# Minibinder design review: immunity protein 50

The target is immunity protein 50 of a polymorphic toxin system from Burkholderiaceae.

Target sequence: MNDLKAFNQFHDWYLDTVHVSKESETLTLGLYLQERRALVSFIGINRCALQDFGLQNIVYRIEPLNPGSPQYETAQQILAKAQRWTDSHPSNIARLFSTCGAEVIVEFNSIEITMESADSGEISKAGT

Starting binder sequence: GIKKLTIEIELDDDNRLVDVRAVDEDGDEVDIPDDFRVDDDGVFDLYFVLPDDLDHIRIEFRR

Predicted starting complex, target first:
């Protein structure tokens, strides 16, 4: 949850991968900016909404929605179009919205962000 | 039934649509699901739950 408080962390990044898994109960977003790549994984999901995807999808913000806010209530109404996979009712809702393209809405238990290094130039001994 | 579906959206250097294909868990090409609406401007709206017979969906935009 703390990683989402930096809501401009992915400002201007490109969204090129969406992976929804019932088995692992995850939504993973693949993001890139130049040579940098990140995976944002929402964990403990059982429904999500993918809207307004274009051929190019440029993130403006990924943000948590405050319970009781109009945005949270609207997101609940959108998600209510889907049936949940489990009896779980996660109360966290996040929204990705874009300067161009995609909007994503997901209810979830936790979030994991993985940043890929463009250069892992650690000097390693032979046998790495 | 199909357990994993990958939708591959291929773009050219001008971000124009070159191809859309759907592949199953074995890598075999299957019919593109009706839920995908792809036109000259793009693209799709999906309100998900995964269908009962599908465990994974992956959507990739490739250049």
């Amino acid at each position: 949850m703390n990683d989402l408080k930096a809501f401009n962390q992915f400002h201007d990044w490109y969204l090129d991968t969406v992976h929804v898994s019932k088995e692992s109960e995850t939504l993973t977003l693949g993001l890139y900016l130049q040579e940098r790549r990140a995976l944002v994984s929402f964990i403990g999901i059982n429904r999500c909404a993918l809207q307004d995807f274009g051929l190019q999808n440029i993130v403006y913000r990924i943000e948590p929605l405050n319970p009781g806010s109009p945005q949270y209530e609207t997101a609940q109404q959108i998600l209510a179009k889907a049936q949940r996979w489990t009896d779980s009712h996660p109360s966290n809702i996040a929204r990705l919205f874009s300067t161009c393209g995609a909007e994503v809405i997901v209810e979830f238990n936790s979030i994991e962000i993985t940043m890929e290094s463009a250069d892992s130039g650690e000097i390693s001994k032979a046998g790495t | 039934g199909i357990k994993k579906l990958t939708i591959e959206i291929e773009l050219d250097d001008d971000n124009r649509l070159v191809d859309v294909r759907a592949v199953d868990e074995d890598g075999d090409e299957v019919d593109i699901p009706d839920d995908f609406r792809v036109d000259d401007d793009g693209v799709f709206d999906l309100y998900f739950v995964l269908p009962d017979d599908l465990d994974h969906i992956r959507i990739e935009f490739r250049r």

All structures and binding outcomes described here are computed predictions, not measurements.

## 1. Isoleucine 57 to tyrosine

Binder Ile57, in strand 4, shares a backbone hydrogen bond with target Val20 and rests against it. With tyrosine here, the candidate ranks lower than the starting design, which remains the current lead. The hydrogen bond survives but the packing does not, suggesting that the ring fits beside Val20 less well than a compact aliphatic group.

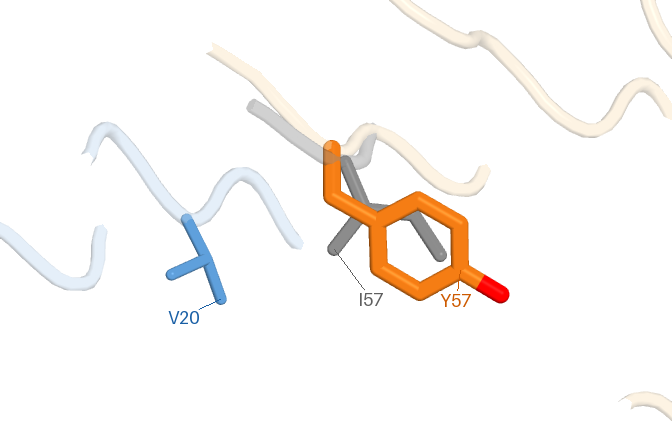
Isoleucine 57 to tyrosine beside target Val20, with the old side chain in gray, the new one in orange and the target in blue. Throughout, dashed lines are the polar contacts of just the one model drawn; the text follows the consensus of the predictions, so the two can differ.

## 2. Valine 49 to asparagine

Val49 sits in a binder loop against target Ala82 and Gln83. The swap is favored by the calculation and becomes the current lead. Asn49 only grazes target Lys81 and Gln83, while binder Phe44 gains a backbone hydrogen bond to target Asp52. A small polar side chain may suit this site better, or may let the neighboring strand settle.

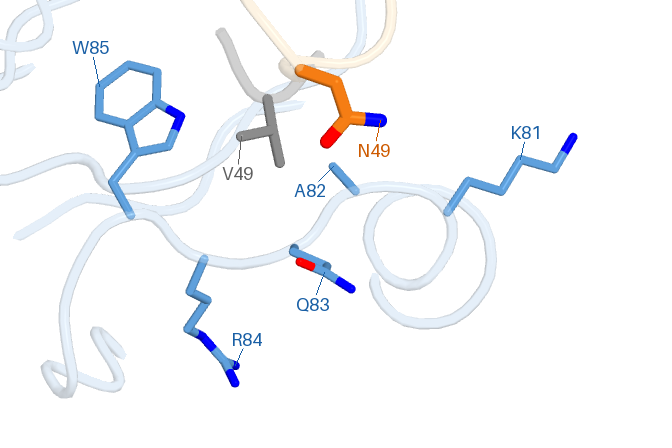
Valine 49 to asparagine, with target Lys81 through Trp85.

## 3. Valine 43 to threonine

Binder Val43, in the loop before strand 3, makes slight contact with target Phe53. The threonine candidate is a poorer predicted binder and is set aside. Thr43 brushes target Phe53 and Gly54, so it may bring a hydroxyl toward the interface without enough contact to repay the loss of water around it.

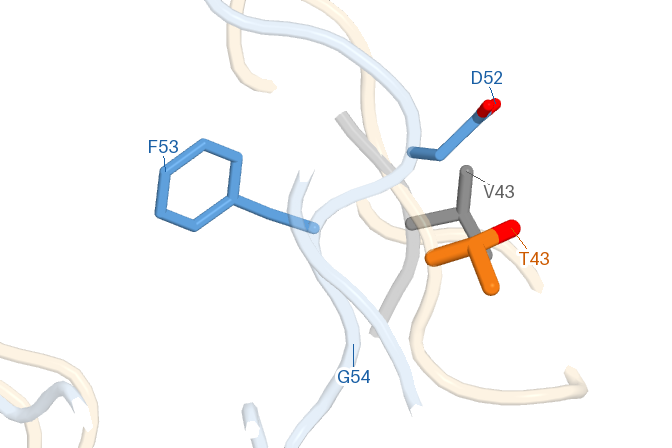
Valine 43 to threonine, near target Asp52, Phe53 and Gly54.

## 4. Asparagine 15 to isoleucine and glycine 42 to tyrosine

Both binder loop residues touch the target lightly, Asn15 at Leu55 and Gln56, and Gly42 at Phe53, Gly54 and Leu55. The pair ranks far lower than the current lead. The binder can no longer be placed reliably, so its new contacts are unknown. Tyrosine might crowd the site or restrict a turn that needs glycine, but neither swap is isolated.

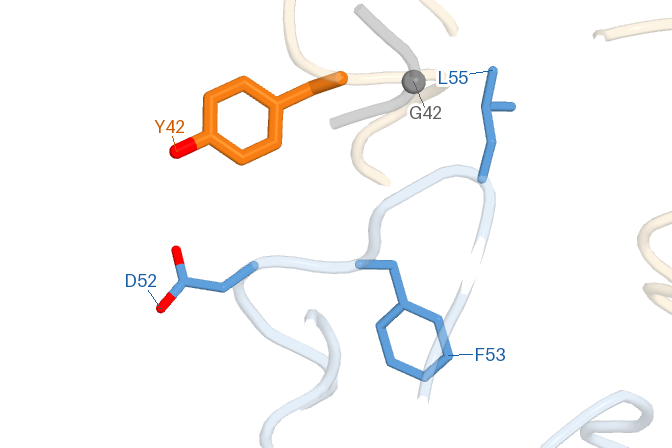
Glycine 42 to tyrosine, with the candidate laid onto the earlier pose near target Asp52, Phe53 and Leu55.

## 5. Phenylalanine 48 to methionine

Binder loop residue Phe48 lies against target Val20, Cys48, Leu50 and Trp85. Methionine ranks about the same, and phenylalanine stays. Of those partners, Met48 keeps only target Leu50. Binder Leu50 now meets target Val20, and Phe44 loses its backbone bond to target Asp52. A flexible hydrophobic side chain, with some help from its neighbor, seems able to stand in for the ring.

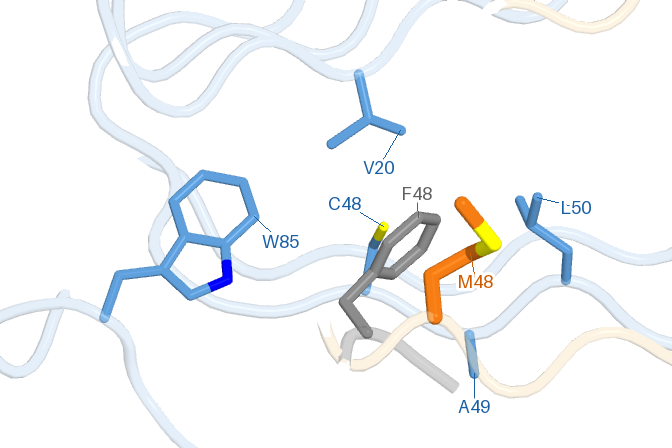
Phenylalanine 48 to methionine, among target Val20, Cys48, Leu50 and Trp85.

## 6. Aspartate 55 to lysine

Asp55, in the binder loop before strand 4, forms a backbone hydrogen bond with target Lys22. Reversing its charge leaves the ranking essentially unchanged, and the current lead stands. Lys55 makes the same bond, which suggests that the main chain matters more here than the charge.

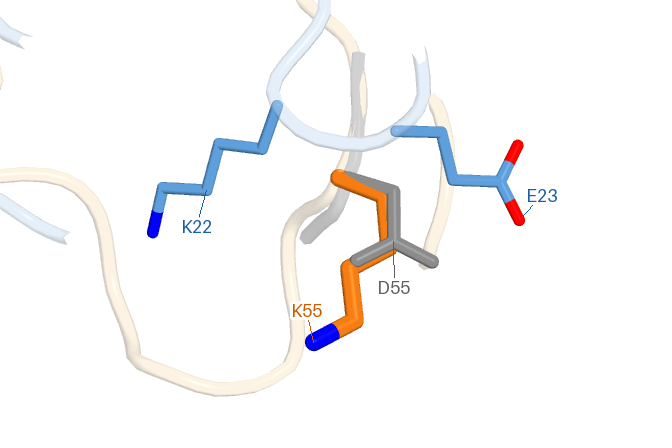
Aspartate 55 to lysine, next to target Lys22 and Glu23.

## 7. Valine 43 to threonine and phenylalanine 61 to valine

Binder Val43 skims target Phe53. Binder Phe61, in strand 4, pairs with the backbone of target Asp16 and leans on Asp16, Phe53 and Leu55. This candidate is predicted to bind better, and both swaps carry forward.

Val61 keeps those contacts except for Leu55, which binder Val38 now covers, and Thr43 settles against target Asp52, Phe53 and Gly54. Binder Asn15 gains a hydrogen bond to target Gln56, Tyr47 shifts its packing from target Gln51 to Ala82, and Ile57 loses its packing with target Val20. Since Thr43 alone ranks lower, Val61 appears to make the difference, perhaps by letting the binder seat more closely. Whether it helps without Thr43 is untested.

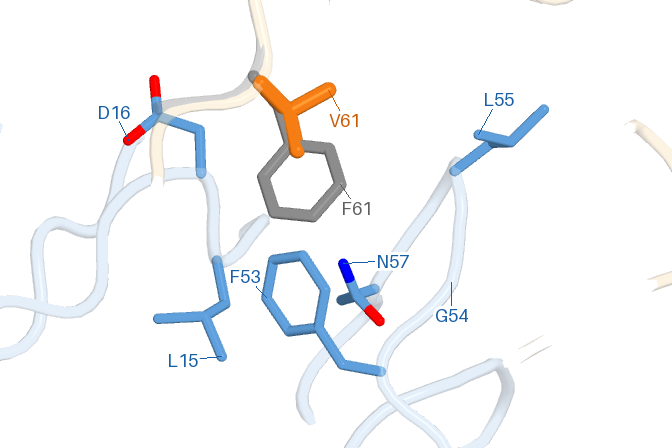
Phenylalanine 61 to valine, with target residues including Asp16, Phe53 and Leu55.

## 8. Valine 38 to leucine

Val38 reaches from a binder loop to target Leu55. Leucine ranks higher, making this candidate the current lead. Leu38 makes light contact with both target Phe53 and Leu55. Its extra length may suit this hydrophobic patch, though such slight contacts do not clearly explain the gain.

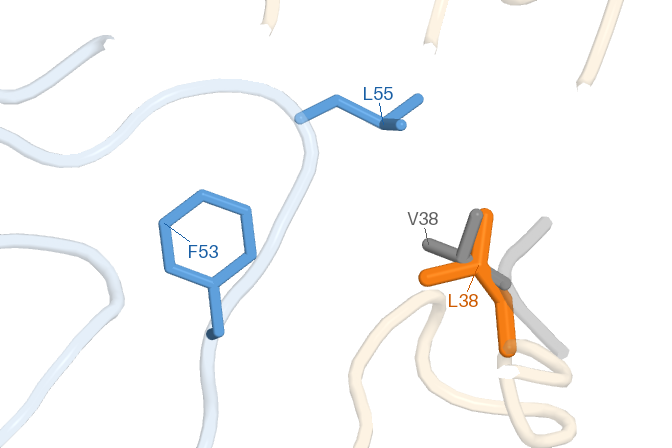
Valine 38 to leucine, beside target Phe53 and Leu55.

## 9. Leucine 54 to isoleucine and aspartate 55 to alanine

These adjacent binder loop residues both hydrogen-bond to target Lys22 through their backbones. The calculation shows no real preference, so neither swap is kept. Ile54 retains only a glancing contact with Lys22, whereas Ala55 holds its bond and meets target Glu23. Binder Phe48 loses target Ala49, and binder Leu50 loses its bond to target Gln83. Position 55 again looks tolerant.

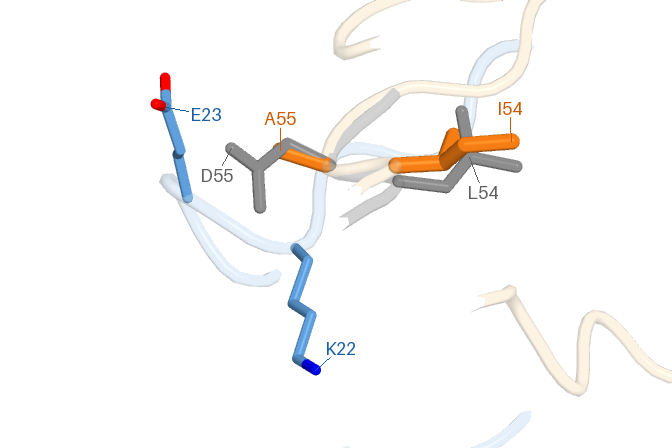
Leucine 54 to isoleucine and aspartate 55 to alanine, by target Lys22 and Glu23.

## 10. Leucine 46 to methionine and valine 61 to lysine

Binder Leu46, in strand 3, has both backbone pairing and packing with target Leu50. Binder Val61 pairs with target Asp16 and contacts Asp16 and Phe53. Together the swaps are strongly disfavored by the calculation.

Both new residues keep those contacts, and Lys61 adds packing with target Leu55 and hydrogen bonds to the Gly54 and Leu55 backbone. Binder Asn49 gains target Ala82, while Phe48 loses target Ala49. Partly burying a charge among hydrophobic residues could outweigh the additions, but the more flexible methionine may share the blame.

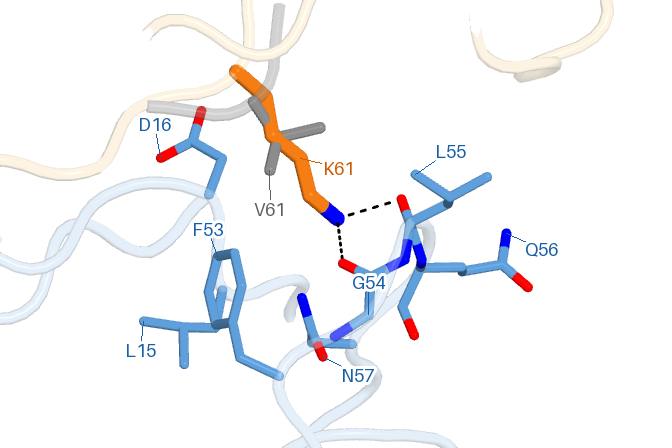
Valine 61 to lysine, with target Leu15, Asp16 and Phe53 through Asn57.

## 11. Valine 61 to tryptophan

Binder Val61, still against target Asp16 and Phe53, now changes alone. The candidate is predicted to bind worse, and valine stays. Trp61 keeps the old contacts, spreads onto target Leu15, Val18 and Leu55, and hydrogen-bonds to the Gly54 backbone. However, binder Thr43 and Asp45 lose packing with target Asp52 and Gln51, respectively, and Tyr47 shifts back from target Ala82 to Gln51. Bulk here plausibly disturbs the seating of strand 3.

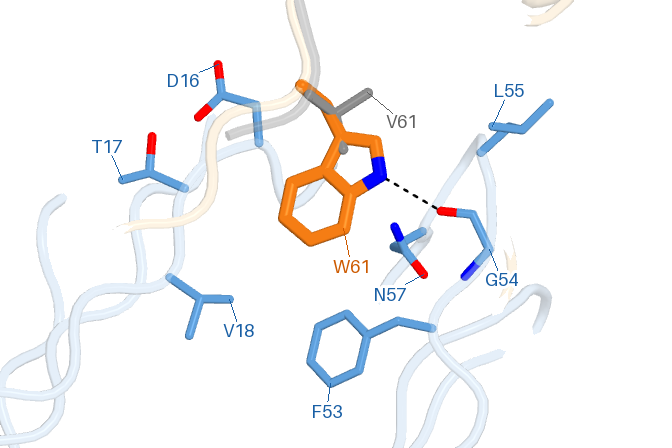
Valine 61 to tryptophan, with target residues including Asp16, Val18, Phe53 and Leu55.

## 12. Leucine 11 to phenylalanine

Leu11, in binder strand 1, presses against target Leu55. Phenylalanine gives a much poorer predicted binder. Phe11 still contacts Leu55 and binder Asn15 joins it, but binder Leu17 loses that contact and Phe48 loses target Ala49. The ring may disrupt the cluster around Leu55 or the binder's own core.

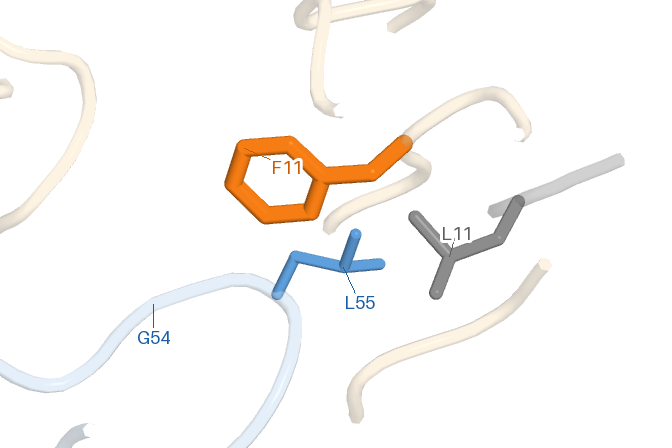
Leucine 11 to phenylalanine, near target Gly54 and Leu55.

## 13. Aspartate 52 to isoleucine

The binder's Asp52 is a loop residue in marginal contact with target Lys22. This swap ranks far lower. Ile52 has no consistent target partner, binder Phe48 loses target Ala49, and binder Leu50 loses its bond to target Gln83. Direct contacts hardly explain so large a drop. Aspartate may help shape the loop, or offer a useful negative charge near Lys22.

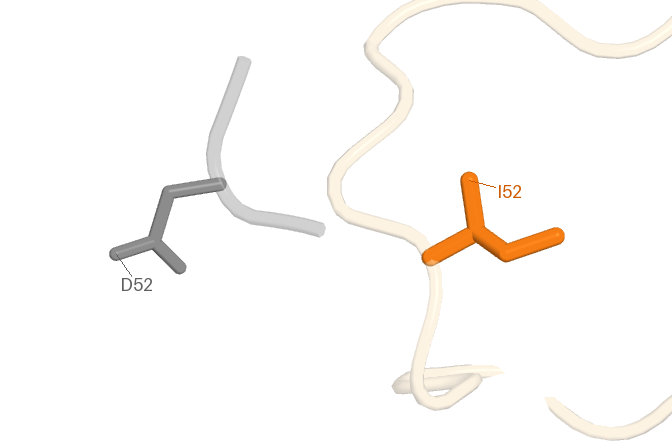
Aspartate 52 to isoleucine, with the old binder laid onto the new pose and no target residue close enough to draw.

## 14. Aspartate 45 to glutamate and phenylalanine 48 to histidine

Binder Asp45, in strand 3, contacts target Gln51 and hydrogen-bonds to the backbone of target Asp52, despite their like charges. Binder Phe48 covers target Val20, Cys48, Ala49 and Leu50. The candidate is predicted to bind much worse.

Glu45 loses the hydrogen bond but remains near the negative charge, and His48 only brushes target Cys48 and Lys81 through Gln83. Binder Ile57 regains packing with target Val20, but binder Tyr47 and Leu50 lose their links to target Ala82 and Gln83. Both the lost bond and the lost hydrophobic cover are plausible causes, and they cannot be separated.

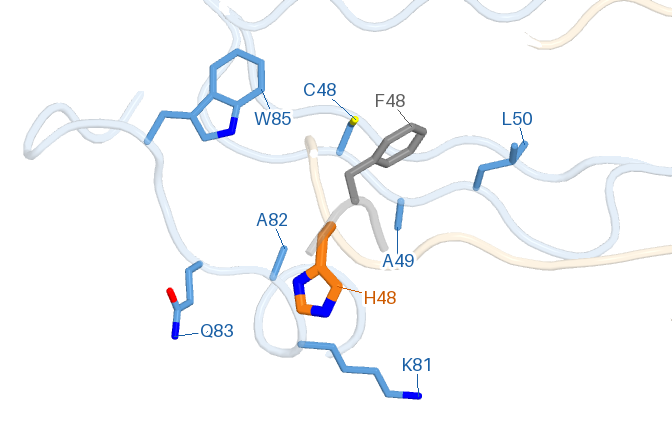
Phenylalanine 48 to histidine, with target Cys48 through Leu50, Lys81 through Gln83, and Trp85.

## 15. Tyrosine 47 to aspartate

Binder Tyr47, just past strand 3, lies across target Ala49, Lys81 and Ala82 and hydrogen-bonds to Gln51. The calculation disfavors the swap. Asp47 manages only faint contacts with target Cys48, Ala82 and Gln83. A short acid apparently cannot replace the ring's surface and reach, even with a target lysine in the vicinity.

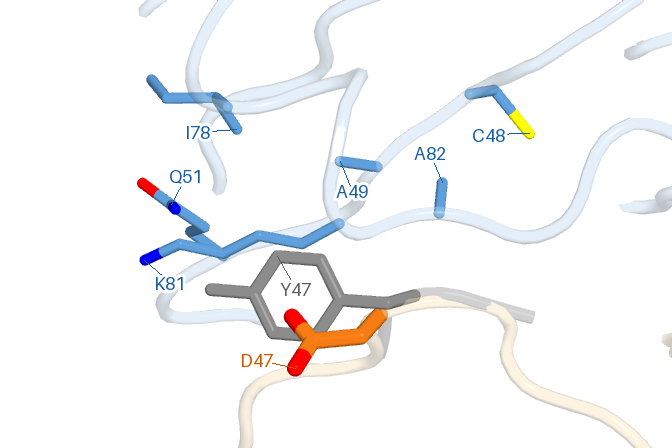
Tyrosine 47 to aspartate, with target residues including Ala49, Gln51, Lys81 and Ala82.

## 16. Leucine 50 to valine

The binder's Leu50, in a loop, hydrogen-bonds through its backbone to target Gln83. Valine ranks lower than the current lead. The bond is gone, leaving slight contact with target Lys22 and Gln83. A shorter side chain that branches close to the backbone may fit this loop poorly.

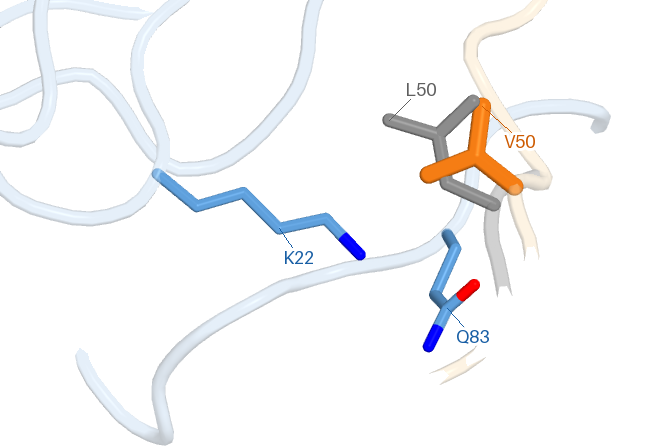
Leucine 50 to valine, near target Lys22 and Gln83.

## 17. Leucine 50 to lysine

Binder Leu50, with its backbone bond to target Gln83, is exchanged for a long, charged residue. The candidate ranks about level with the current lead, which is retained. Lys50 has no lasting target contact, and binder Phe48 loses target Ala49. Because lysine also gives up the Gln83 bond, valine's penalty more likely reflects its shape than that lost bond.

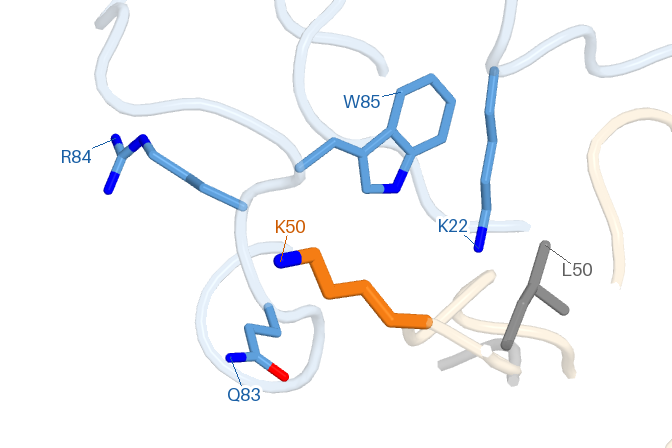
Leucine 50 to lysine, with target Lys22, Gln83, Arg84 and Trp85.

## The final design and what the target wants

The best design is candidate 8, which ranks far higher than the start and has a confidently predicted interface. It carries valine 38 to leucine, valine 43 to threonine, valine 49 to asparagine and phenylalanine 61 to valine.

Final binder sequence: GIKKLTIEIELDDDNRLVDVRAVDEDGDEVDIPDDFRLDDDGTFDLYFNLPDDLDHIRIEVRR

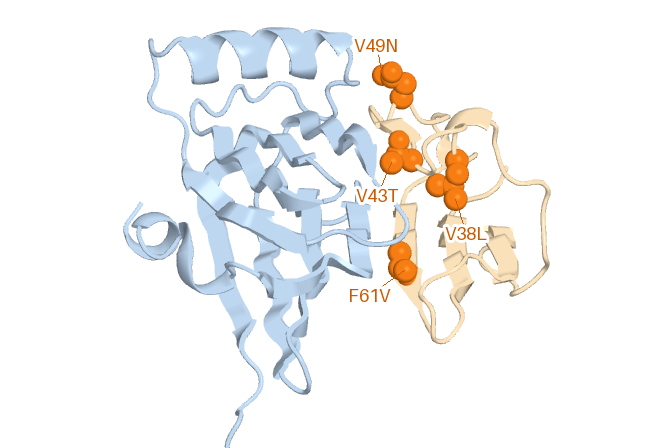
The whole final complex, with the target in pale blue, the binder in pale orange and the side chains that differ from the start as orange spheres.

The predictions favor a binder that pairs backbones along two target strands. Binder Phe44 and Leu46 bond to target Leu50, Asp52 and Phe53, while binder Asp55, Ile57, Ile59 and Val61 follow target Lys22, Val20, Val18 and Asp16. Aliphatic side chains suit this framework: isoleucine at binder position 57, valine at 61 together with Thr43, and leucines at 11 and 38 near target Leu55.

Beyond strand 3, the calculation favors tyrosine at binder position 47, a large hydrophobic residue such as phenylalanine or methionine at 48, and asparagine at 49, which in the final model hydrogen-bonds to the backbone of target Lys81 and Gln83. Binder Asp52 is worth keeping despite its scant contact. Position 55 tolerates varied chemistry, and position 50 accepts leucine or lysine.

The predictions argue against aromatic bulk at binder positions 11, 57 and 61, aspartate at 47, valine at 50 and isoleucine at 52. Ile15 with Tyr42, Met46 with Lys61, and Glu45 with His48 are strongly disfavored as pairs, with individual blame unresolved. Added contacts alone do not make a better predicted binder here, and side chains that let both strands seat well appear to matter more.